# Mutational analysis of a nanobody designed against a DUF721 protein

The target was a DUF721 domain-containing protein from a Flavobacteriales bacterium.

Target sequence: MRKPKRKNQETLGEVINRMLDVYRLRSGLTQISIQSEWKTIAGPAIASRTDEVLLRGSKLIIKLNSPALRQELHYQRDQIRSNVNDFVGSEMVKEVLLQ

Starting nanobody, numbered sequentially along the chain: QVQLVESGGGSVQAGGSLRLSCAASGQTFSIKAMGWFRQAPGKEREGVAALRVKSGSTYYADSVKGRFTVSLDNAKNTVYLQMNSLKPEDTALYYCAATTGYAILLLLPENMDYWGQGTQVTVSA

Backbone model:
């Protein structure tokens, strides 16, 4: 016979983990939205040389396949952040990392 | 729709100065950036200088840094290009351009949505 689960009792750790799961799901959906509109957000020249766009917490990570473009965009990181935050409608991204 | 009208082109001797103007009209509230491009005969159109309307940030081609200044008159949606220390290689048809989209690399012609008709700048030796 299956033992009944401990009913209506959650540890503080279990509550924290559930909250973290909701946060991770929301962040993942935002990442997908940024990825699907990346050409609009960054323009065709950047999009065609972008291998990956990742959102990790408040860090936007952009993997580029062009060292020359990476060097050029280093000076434009604030504009990238502004464009993405305008797209998502909040100041969600605080830091842009070019790889 | 946005219309762009350039003025201020002309002929000048090397070392001289010119100031180009570009007045925007129509749905100008949607403009996010404006800039100047040039095309010499037999060459592709290239970005010269640009600025972002909201932040005022400016961008220059390496060939014009320190000689050219782009600026915006907030009251009238007019962008200027002050060209100092002009050289014969600056001779070109100069275009005003604007974008209403998200553009990061403002000196790329493909990122611009609207174009003026151009104004000729000729610099003689």
């Amino acid at each position: 016979m299956r033992k009944p689960k401990r009913k209506n009792q959650e540890t503080l750790g279990e509550v924290i983990n559930r909250m973290l799961d909701v946060y991770r799901l929301r962040s993942g959906l935002t990442q997908i939205s940024i990825q699907s509109e990346w050409k609009t957000i960054a323009g065709p020249a950047i999009a065609s040389r972008t291998d990956e766009v990742l959102l990790r917490g408040s860090k936007l990570i952009i993997k580029l396949n062009s060292p020359a473009l990476r060097q050029e965009l280093h000076y434009q990181r604030d504009q990238i952040r502004s464009n993405v935050n305008d797209f998502v409608g909040s100041e969600m991204v605080k830091e842009v990392l070019l790889q | 729709q946005v219309q762009l009208v350039e003025s201020g082109g002309g002929s000048v001797q090397a070392g001289g100065s010119l100031r180009l103007s570009c007045a925007a009209s129509g749905q100008t509230f949607s403009i996010k950036a404006m800039g100047w491009f040039r095309q010499a005969p037999g060459k592709e159109r290239e970005g010269v200088a640009a600025l972002r309307v909201k932040s005022g940030s400016t961008y220059y081609a390496d060939s014009v840094k320190g000689r050219f200044t782009v600026s915006l008159d907030n009251a009238k949606n007019t962008v200027y290009l002050q060209m100092n220390s002009l050289k014969p290689e600056d001779t070109a048809l100069y275009y005003c351009a604007a974008t209403t989209g998200y553009a990061i690399l403002l000196l790329l012609p493909e990122n611009m949505d609207y174009w003026g008709q151009g104004t000729q700048v000729t610099v003689s030796a």

The complexes described here were predicted, and every effect on binding was computed from their modelled interfaces rather than measured.

## The flanks of CDR3

The first design introduced G101A into the nanobody's CDR3, where the glycine made no consistent contact with the target. It underperformed the starting design in silico, and the mutation was dropped. A101 formed no stable contact either, so the contacts did not explain the loss, although the loop may have relied on glycine's backbone freedom.

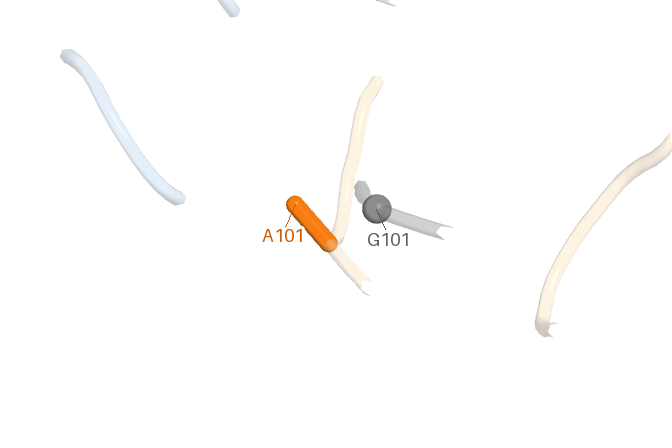
G101A, with no target residue near enough to draw; close-ups show the old side chain in gray, the new one in orange and target residues in blue. Here and below, any dashes link polar atoms that lie close in one sampled model; the text follows the consensus of the predictions, so the two can differ.

N111G removed a CDR3 side chain that only grazed target G43 and P44. Predicted affinity rose, and this design became the running best. G111 had no lasting contact of its own, but the backbone of binder Y102 gained a hydrogen bond to target N83, and binder E110 gained one to the backbone of target A45. Binder L105 meanwhile lost its packing against target L73. The benefit therefore appeared indirect, perhaps reflecting a small resettling of the loop.

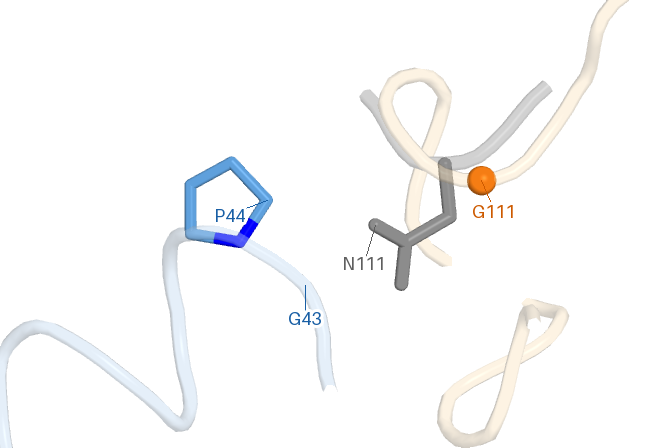
N111G beside target G43 and P44.

Y102D replaced a CDR3 tyrosine that lay against target T40, I41, N83, D86 and F87, hydrogen bonding to D86 as well as to N83 through its backbone. The design was predicted to bind far more weakly than the running best and was discarded. No reliable binding mode emerged. Aspartate would have placed a negative charge near target D86 and a partly nonpolar surface, which may have mattered more than losing the ring.

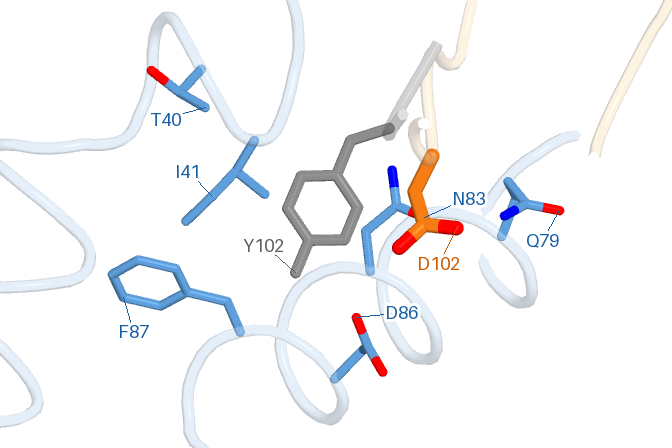
Y102D laid onto the earlier design's pose, with target T40, I41, Q79, N83, D86 and F87.

## The hydrophobic tip of CDR3

Y102M/I104H/E110I changed the same tyrosine and two other CDR3 residues. Binder I104 had sat among target A42, I46, Q76 and I80, while binder E110 had rested on target P44 and bonded to the A45 backbone. Predicted affinity fell sharply, leaving the running best in place. The complex could not be modelled with confidence. A polar histidine plausibly suited the largely nonpolar site poorly, and isoleucine could not reproduce the glutamate's hydrogen bond, but the effects were inseparable.

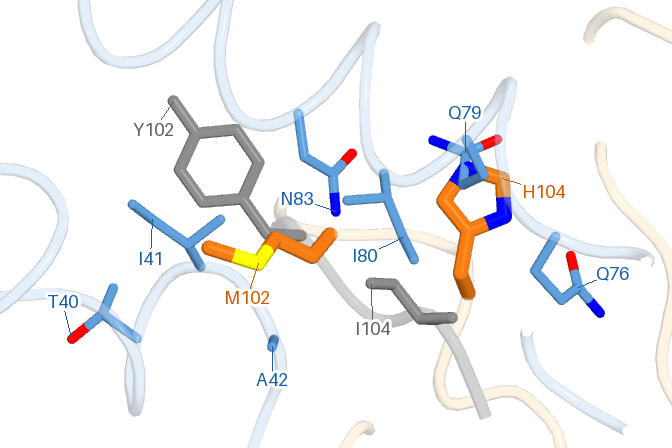
Y102M and I104H laid onto the earlier design's pose, with target T40, I41, A42, Q76, Q79, I80 and N83.

In I104Y/L105Y/L108I, three aliphatic CDR3 residues were exchanged. I104 had occupied its site beside target I46 and I80, L105 had contacted target I46, and L108 had brushed target A45. This combination greatly underperformed the running best in silico and was set aside. With no dependable pose to inspect, the cause remained uncertain, though two adjacent tyrosines may have been too bulky for the space between the target helices.

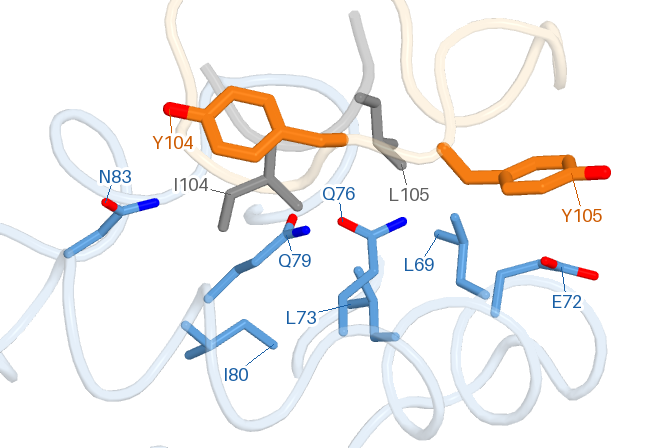
I104Y and L105Y with target L69, E72, L73, Q76, Q79, I80 and N83.

S30D/A33S/L105R combined two mutations in CDR1, where neither residue held a contact, with replacement of the leucine against target I46. The design was predicted to bind more weakly and was not retained. R105 formed a salt bridge with target E72 in place of the I46 packing, and the nanobody shifted. Binder R52 exchanged its packing on target Q79 for contact with S82 and hydrogen bonds to N83 and the Q79 backbone. Binder Y102 lost both its T40 contact and its backbone bond to N83. The new polar interactions apparently failed to repay these losses, although the CDR1 mutations could also have contributed.

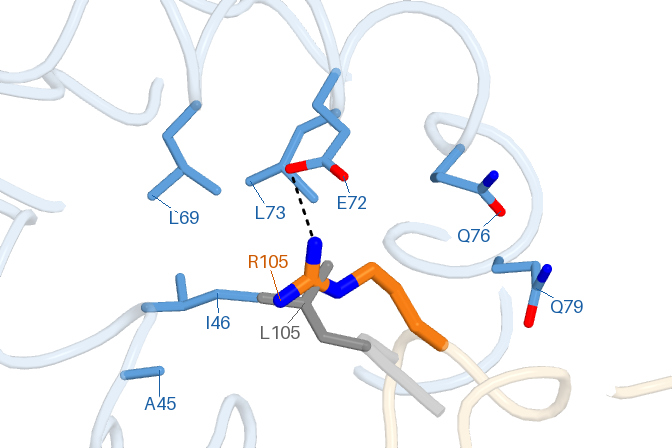
L105R with target A45, I46, L69, E72, L73, Q76 and Q79.

## CDR2 and the rim of the interface

S57L/G101D/E110D altered two residues without steady contacts, S57 in CDR2 and G101 in CDR3, and shortened the glutamate that reached target P44 and A45. A large drop in predicted affinity followed, and the running best stood. The nanobody had no well-defined placement. The shorter acid may have fallen short of the A45 backbone, or the loop may again have suffered from losing G101.

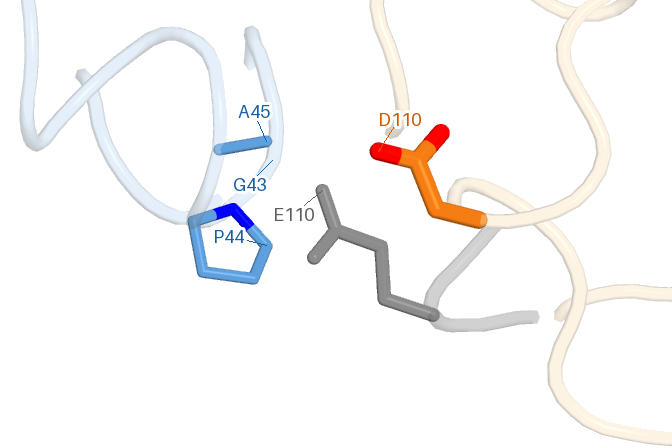
E110D beside target G43, P44 and A45.

The next design was K32R/R52Q/L108R. Binder K32 in CDR1 had skimmed target D86, R52 in CDR2 had lain against target Q79, and L108 had marginally touched target A45. Binding was predicted to be much weaker, so none of these mutations was kept. The modelled orientation was unreliable, and this design alone could not show which mutation was responsible.

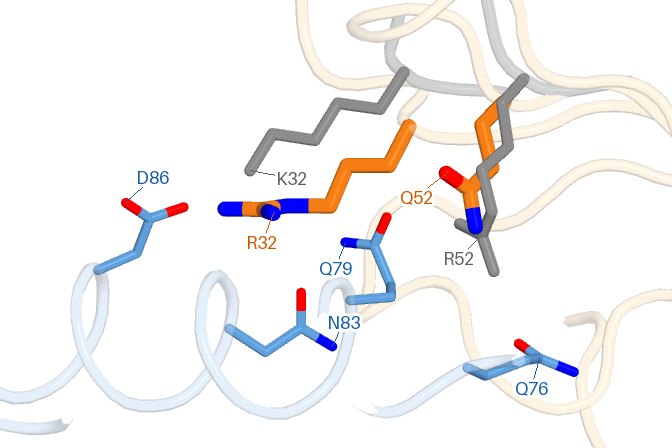
R52Q and K32R with target Q76, Q79, N83 and D86.

R52Q was then made by itself, changing only the CDR2 side chain that lay on target Q79. It too underperformed the running best by a wide margin in silico and was rejected. Again no trustworthy complex was obtained, so this mutation could have been enough to account for the preceding result. Glutamine is shorter and uncharged, and it probably lacked the reach and hydrogen-bonding capacity that arginine brought to this polar face of the helix.

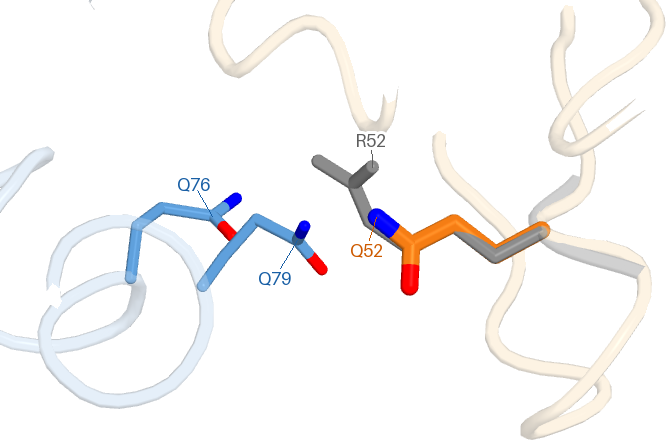
R52Q laid onto the earlier design's pose, with target Q76 and Q79.

A33S/T99V/L108A involved little direct contact: binder A33 in CDR1 and T99 in CDR3 had no persistent partner, and L108 only just reached target A45. Predicted affinity fell steeply, and the design was abandoned. It yielded no convincing pose, a result that the former contacts did not explain. Positions 33 and 99 may have helped to support the binding loops from within the nanobody.

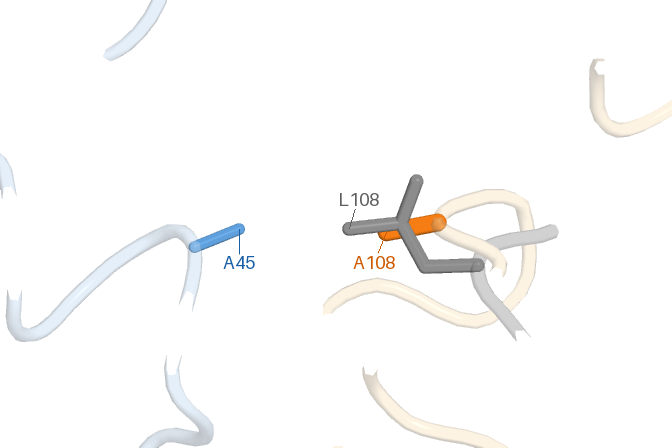
L108A beside target A45.

## CDR3 along the target helices

Y102N/I104M/E110W revisited the tyrosine near target N83 and D86, the isoleucine near target I46 and I80, and the glutamate at target P44 and A45. The design was predicted to bind far more weakly, and the running best still carried only N111G. No binding geometry could be assigned with confidence. Flexible methionine may have filled the isoleucine's site less well, and tryptophan could not accept the glutamate's hydrogen bond, but neither was tested alone.

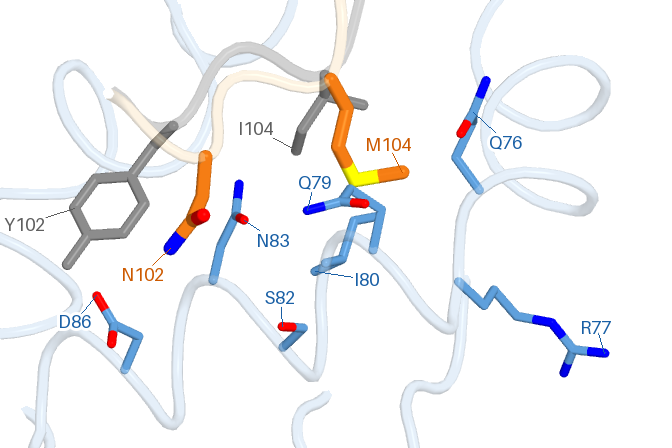
I104M and Y102N laid onto the earlier design's pose, with target Q76, R77, Q79, I80, S82, N83 and D86.

I104V trimmed one carbon from the side chain lodged among target A42, I46, Q76 and I80. The variant underperformed in silico, so isoleucine was retained. In a shifted pose, V104 packed against target I41, A42, I80 and N83, and its backbone hydrogen bonded to Q79, N83 and the backbone of I41. It no longer reached I46 or Q76. Binder L105 regained target L73, while Y102 lost its backbone bond to N83. Isoleucine's extra carbon thus seemed to hold the loop in a more favorable register.

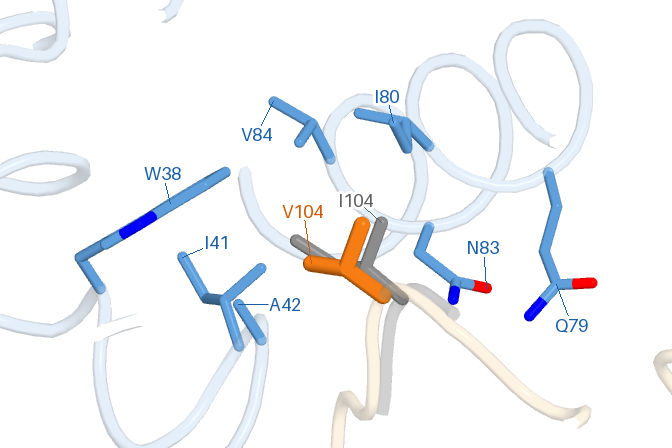
I104V, with the old binder laid onto the new pose and target W38, I41, A42, Q79, I80, N83 and V84 drawn.

Y102G/L108S/G111D removed the tyrosine that spanned target T40, I41, N83, D86 and F87, shortened the leucine at the edge of target A45, and added an acid at a position with no firm contact. Predicted affinity rose substantially, and all three mutations entered the running best. G102 kept the backbone bond to target N83, and S108 still only brushed A45. D111 packed against target G43 and P44 and took over from binder E110 in bonding to the A45 backbone. Elsewhere, binder R52 gained a hydrogen bond to target Q76, I104 reached N83, and L105 recovered L73.

A carboxylate suits the start of a helix, such as that at target P44 and A45, where backbone NH groups lack partners. Glycine at binder position 102 may also have let the loop settle closer without introducing the charge of Y102D. Because the mutations arrived together, none could be credited individually.

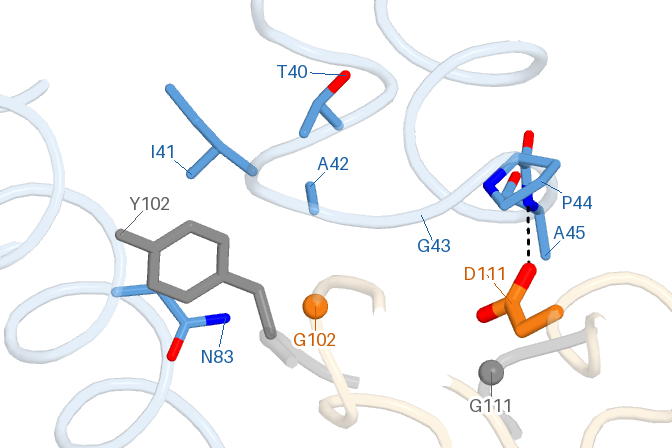
Y102G and G111D with target T40, I41, A42, G43, P44, A45 and N83.

G101S/L105A/D111F was built on this new background. Binder G101 had lightly touched target T40, L105 had covered target I46, L69, E72 and L73, and D111 had engaged target G43, P44 and A45. The design was predicted to bind much more weakly and was not pursued. Its pose was indeterminate. Alanine would have left the hydrophobic patch largely uncovered and phenylalanine could not accept the A45 hydrogen bond, so either might have contributed, as might the loss of glycine.

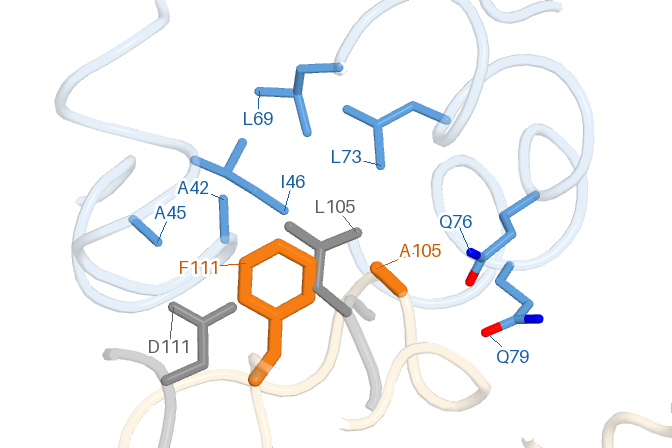
D111F and L105A with target A42, A45, I46, L69, L73, Q76 and Q79.

L105M changed only the leucine on target I46, L69, E72 and L73. Predicted affinity fell, and leucine stayed. M105 preserved the contacts with I46, L69 and E72, but reached A45 in place of L73. Hydrophobicity alone therefore seemed insufficient, with leucine's branched end probably fitting the patch better than a flexible, linear chain.

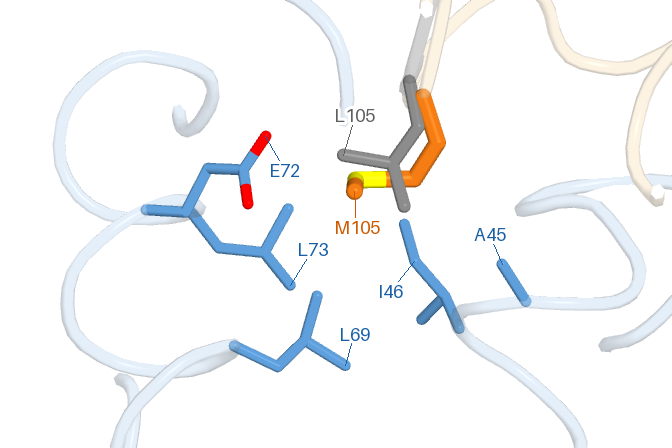
L105M with target A45, I46, L69, E72 and L73.

## CDR2 and the patch around target L73

Y59N replaced a CDR2 tyrosine that had no sustained contact with the target. The design outperformed the running best in silico and took its place. N59 was equally uninvolved in the interface, so the contacts offered no explanation, and any effect was presumably indirect.

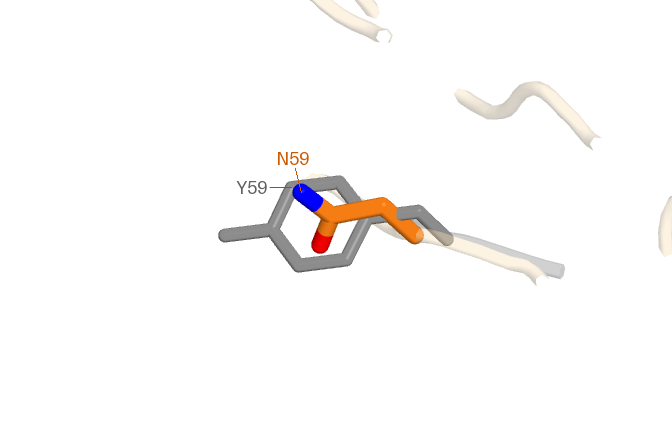
Y59N, with no target residue close enough to be drawn.

R52K/L105I/S108D altered the arginine bonded to target Q76 and Q79, the leucine on target I46, L69, E72 and L73, and the serine bordering target A45. It was predicted to bind far more weakly than the running best and was discarded. K52 kept its packing and hydrogen bond with Q79 but lost Q76. I105 retained only I46 and L73, while D108 packed against A45. Lysine probably could not bridge the two glutamines as arginine's broad guanidinium group had, and isoleucine appeared to cover less of the patch. The share of each mutation remained unresolved.

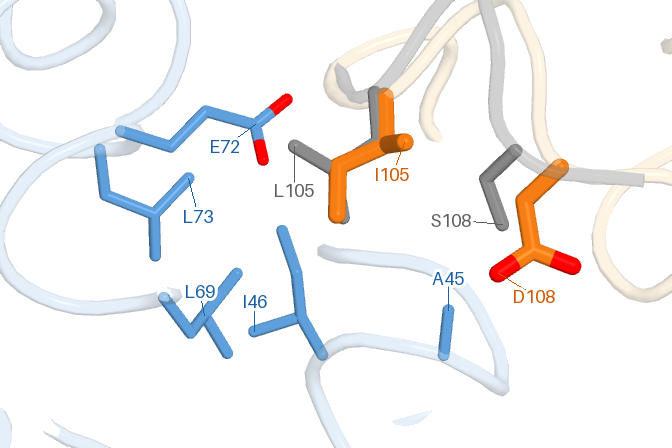
L105I and S108D with target A45, I46, L69, E72 and L73.

## The assembled interface

The best design overall carried Y59N/Y102G/L108S/N111D, with position 111 having passed through glycine. It was predicted to bind far more tightly than the starting nanobody, and its interface was modelled with confidence.

Final sequence: QVQLVESGGGSVQAGGSLRLSCAASGQTFSIKAMGWFRQAPGKEREGVAALRVKSGSTNYADSVKGRFTVSLDNAKNTVYLQMNSLKPEDTALYYCAATTGGAILLLSPEDMDYWGQGTQVTVSA

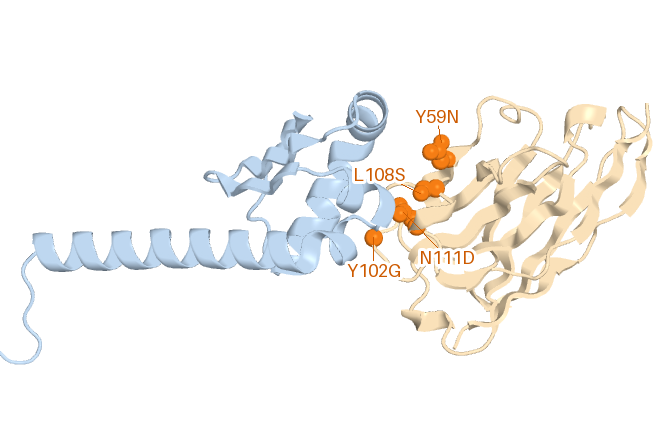
The whole final complex, with the target in pale blue, the binder in pale orange and side chains that differ from the start as orange spheres.

The predictions favored a binder that met this target's helices with two precisely shaped aliphatic side chains. Isoleucine at position 104 sat among target A42, I46, Q76, I80 and N83, and leucine at 105 covered target I46, L69, E72 and L73. Around them, they favored arginine at 52 to bridge target Q76 and Q79, and a backbone hydrogen bond from 102 to target N83, which glycine supplied. Two acids completed the interface: binder D111 packed on target G43 and P44 and bonded to the A45 backbone, while binder E110 lay against P44 and A45 and formed a salt bridge with target R49. They also favored keeping glycine at 101 and, for reasons the contacts left unclear, asparagine at 59.

The single mutations that the predictions disfavored were glutamine at 52, alanine at 101, aspartate at 102, valine at 104 and methionine at 105. On the weaker evidence of combined mutations, they also argued against lysine at 52, aromatic residues at 104 or 105, a charge at 105, and replacing either acid with a hydrophobic side chain.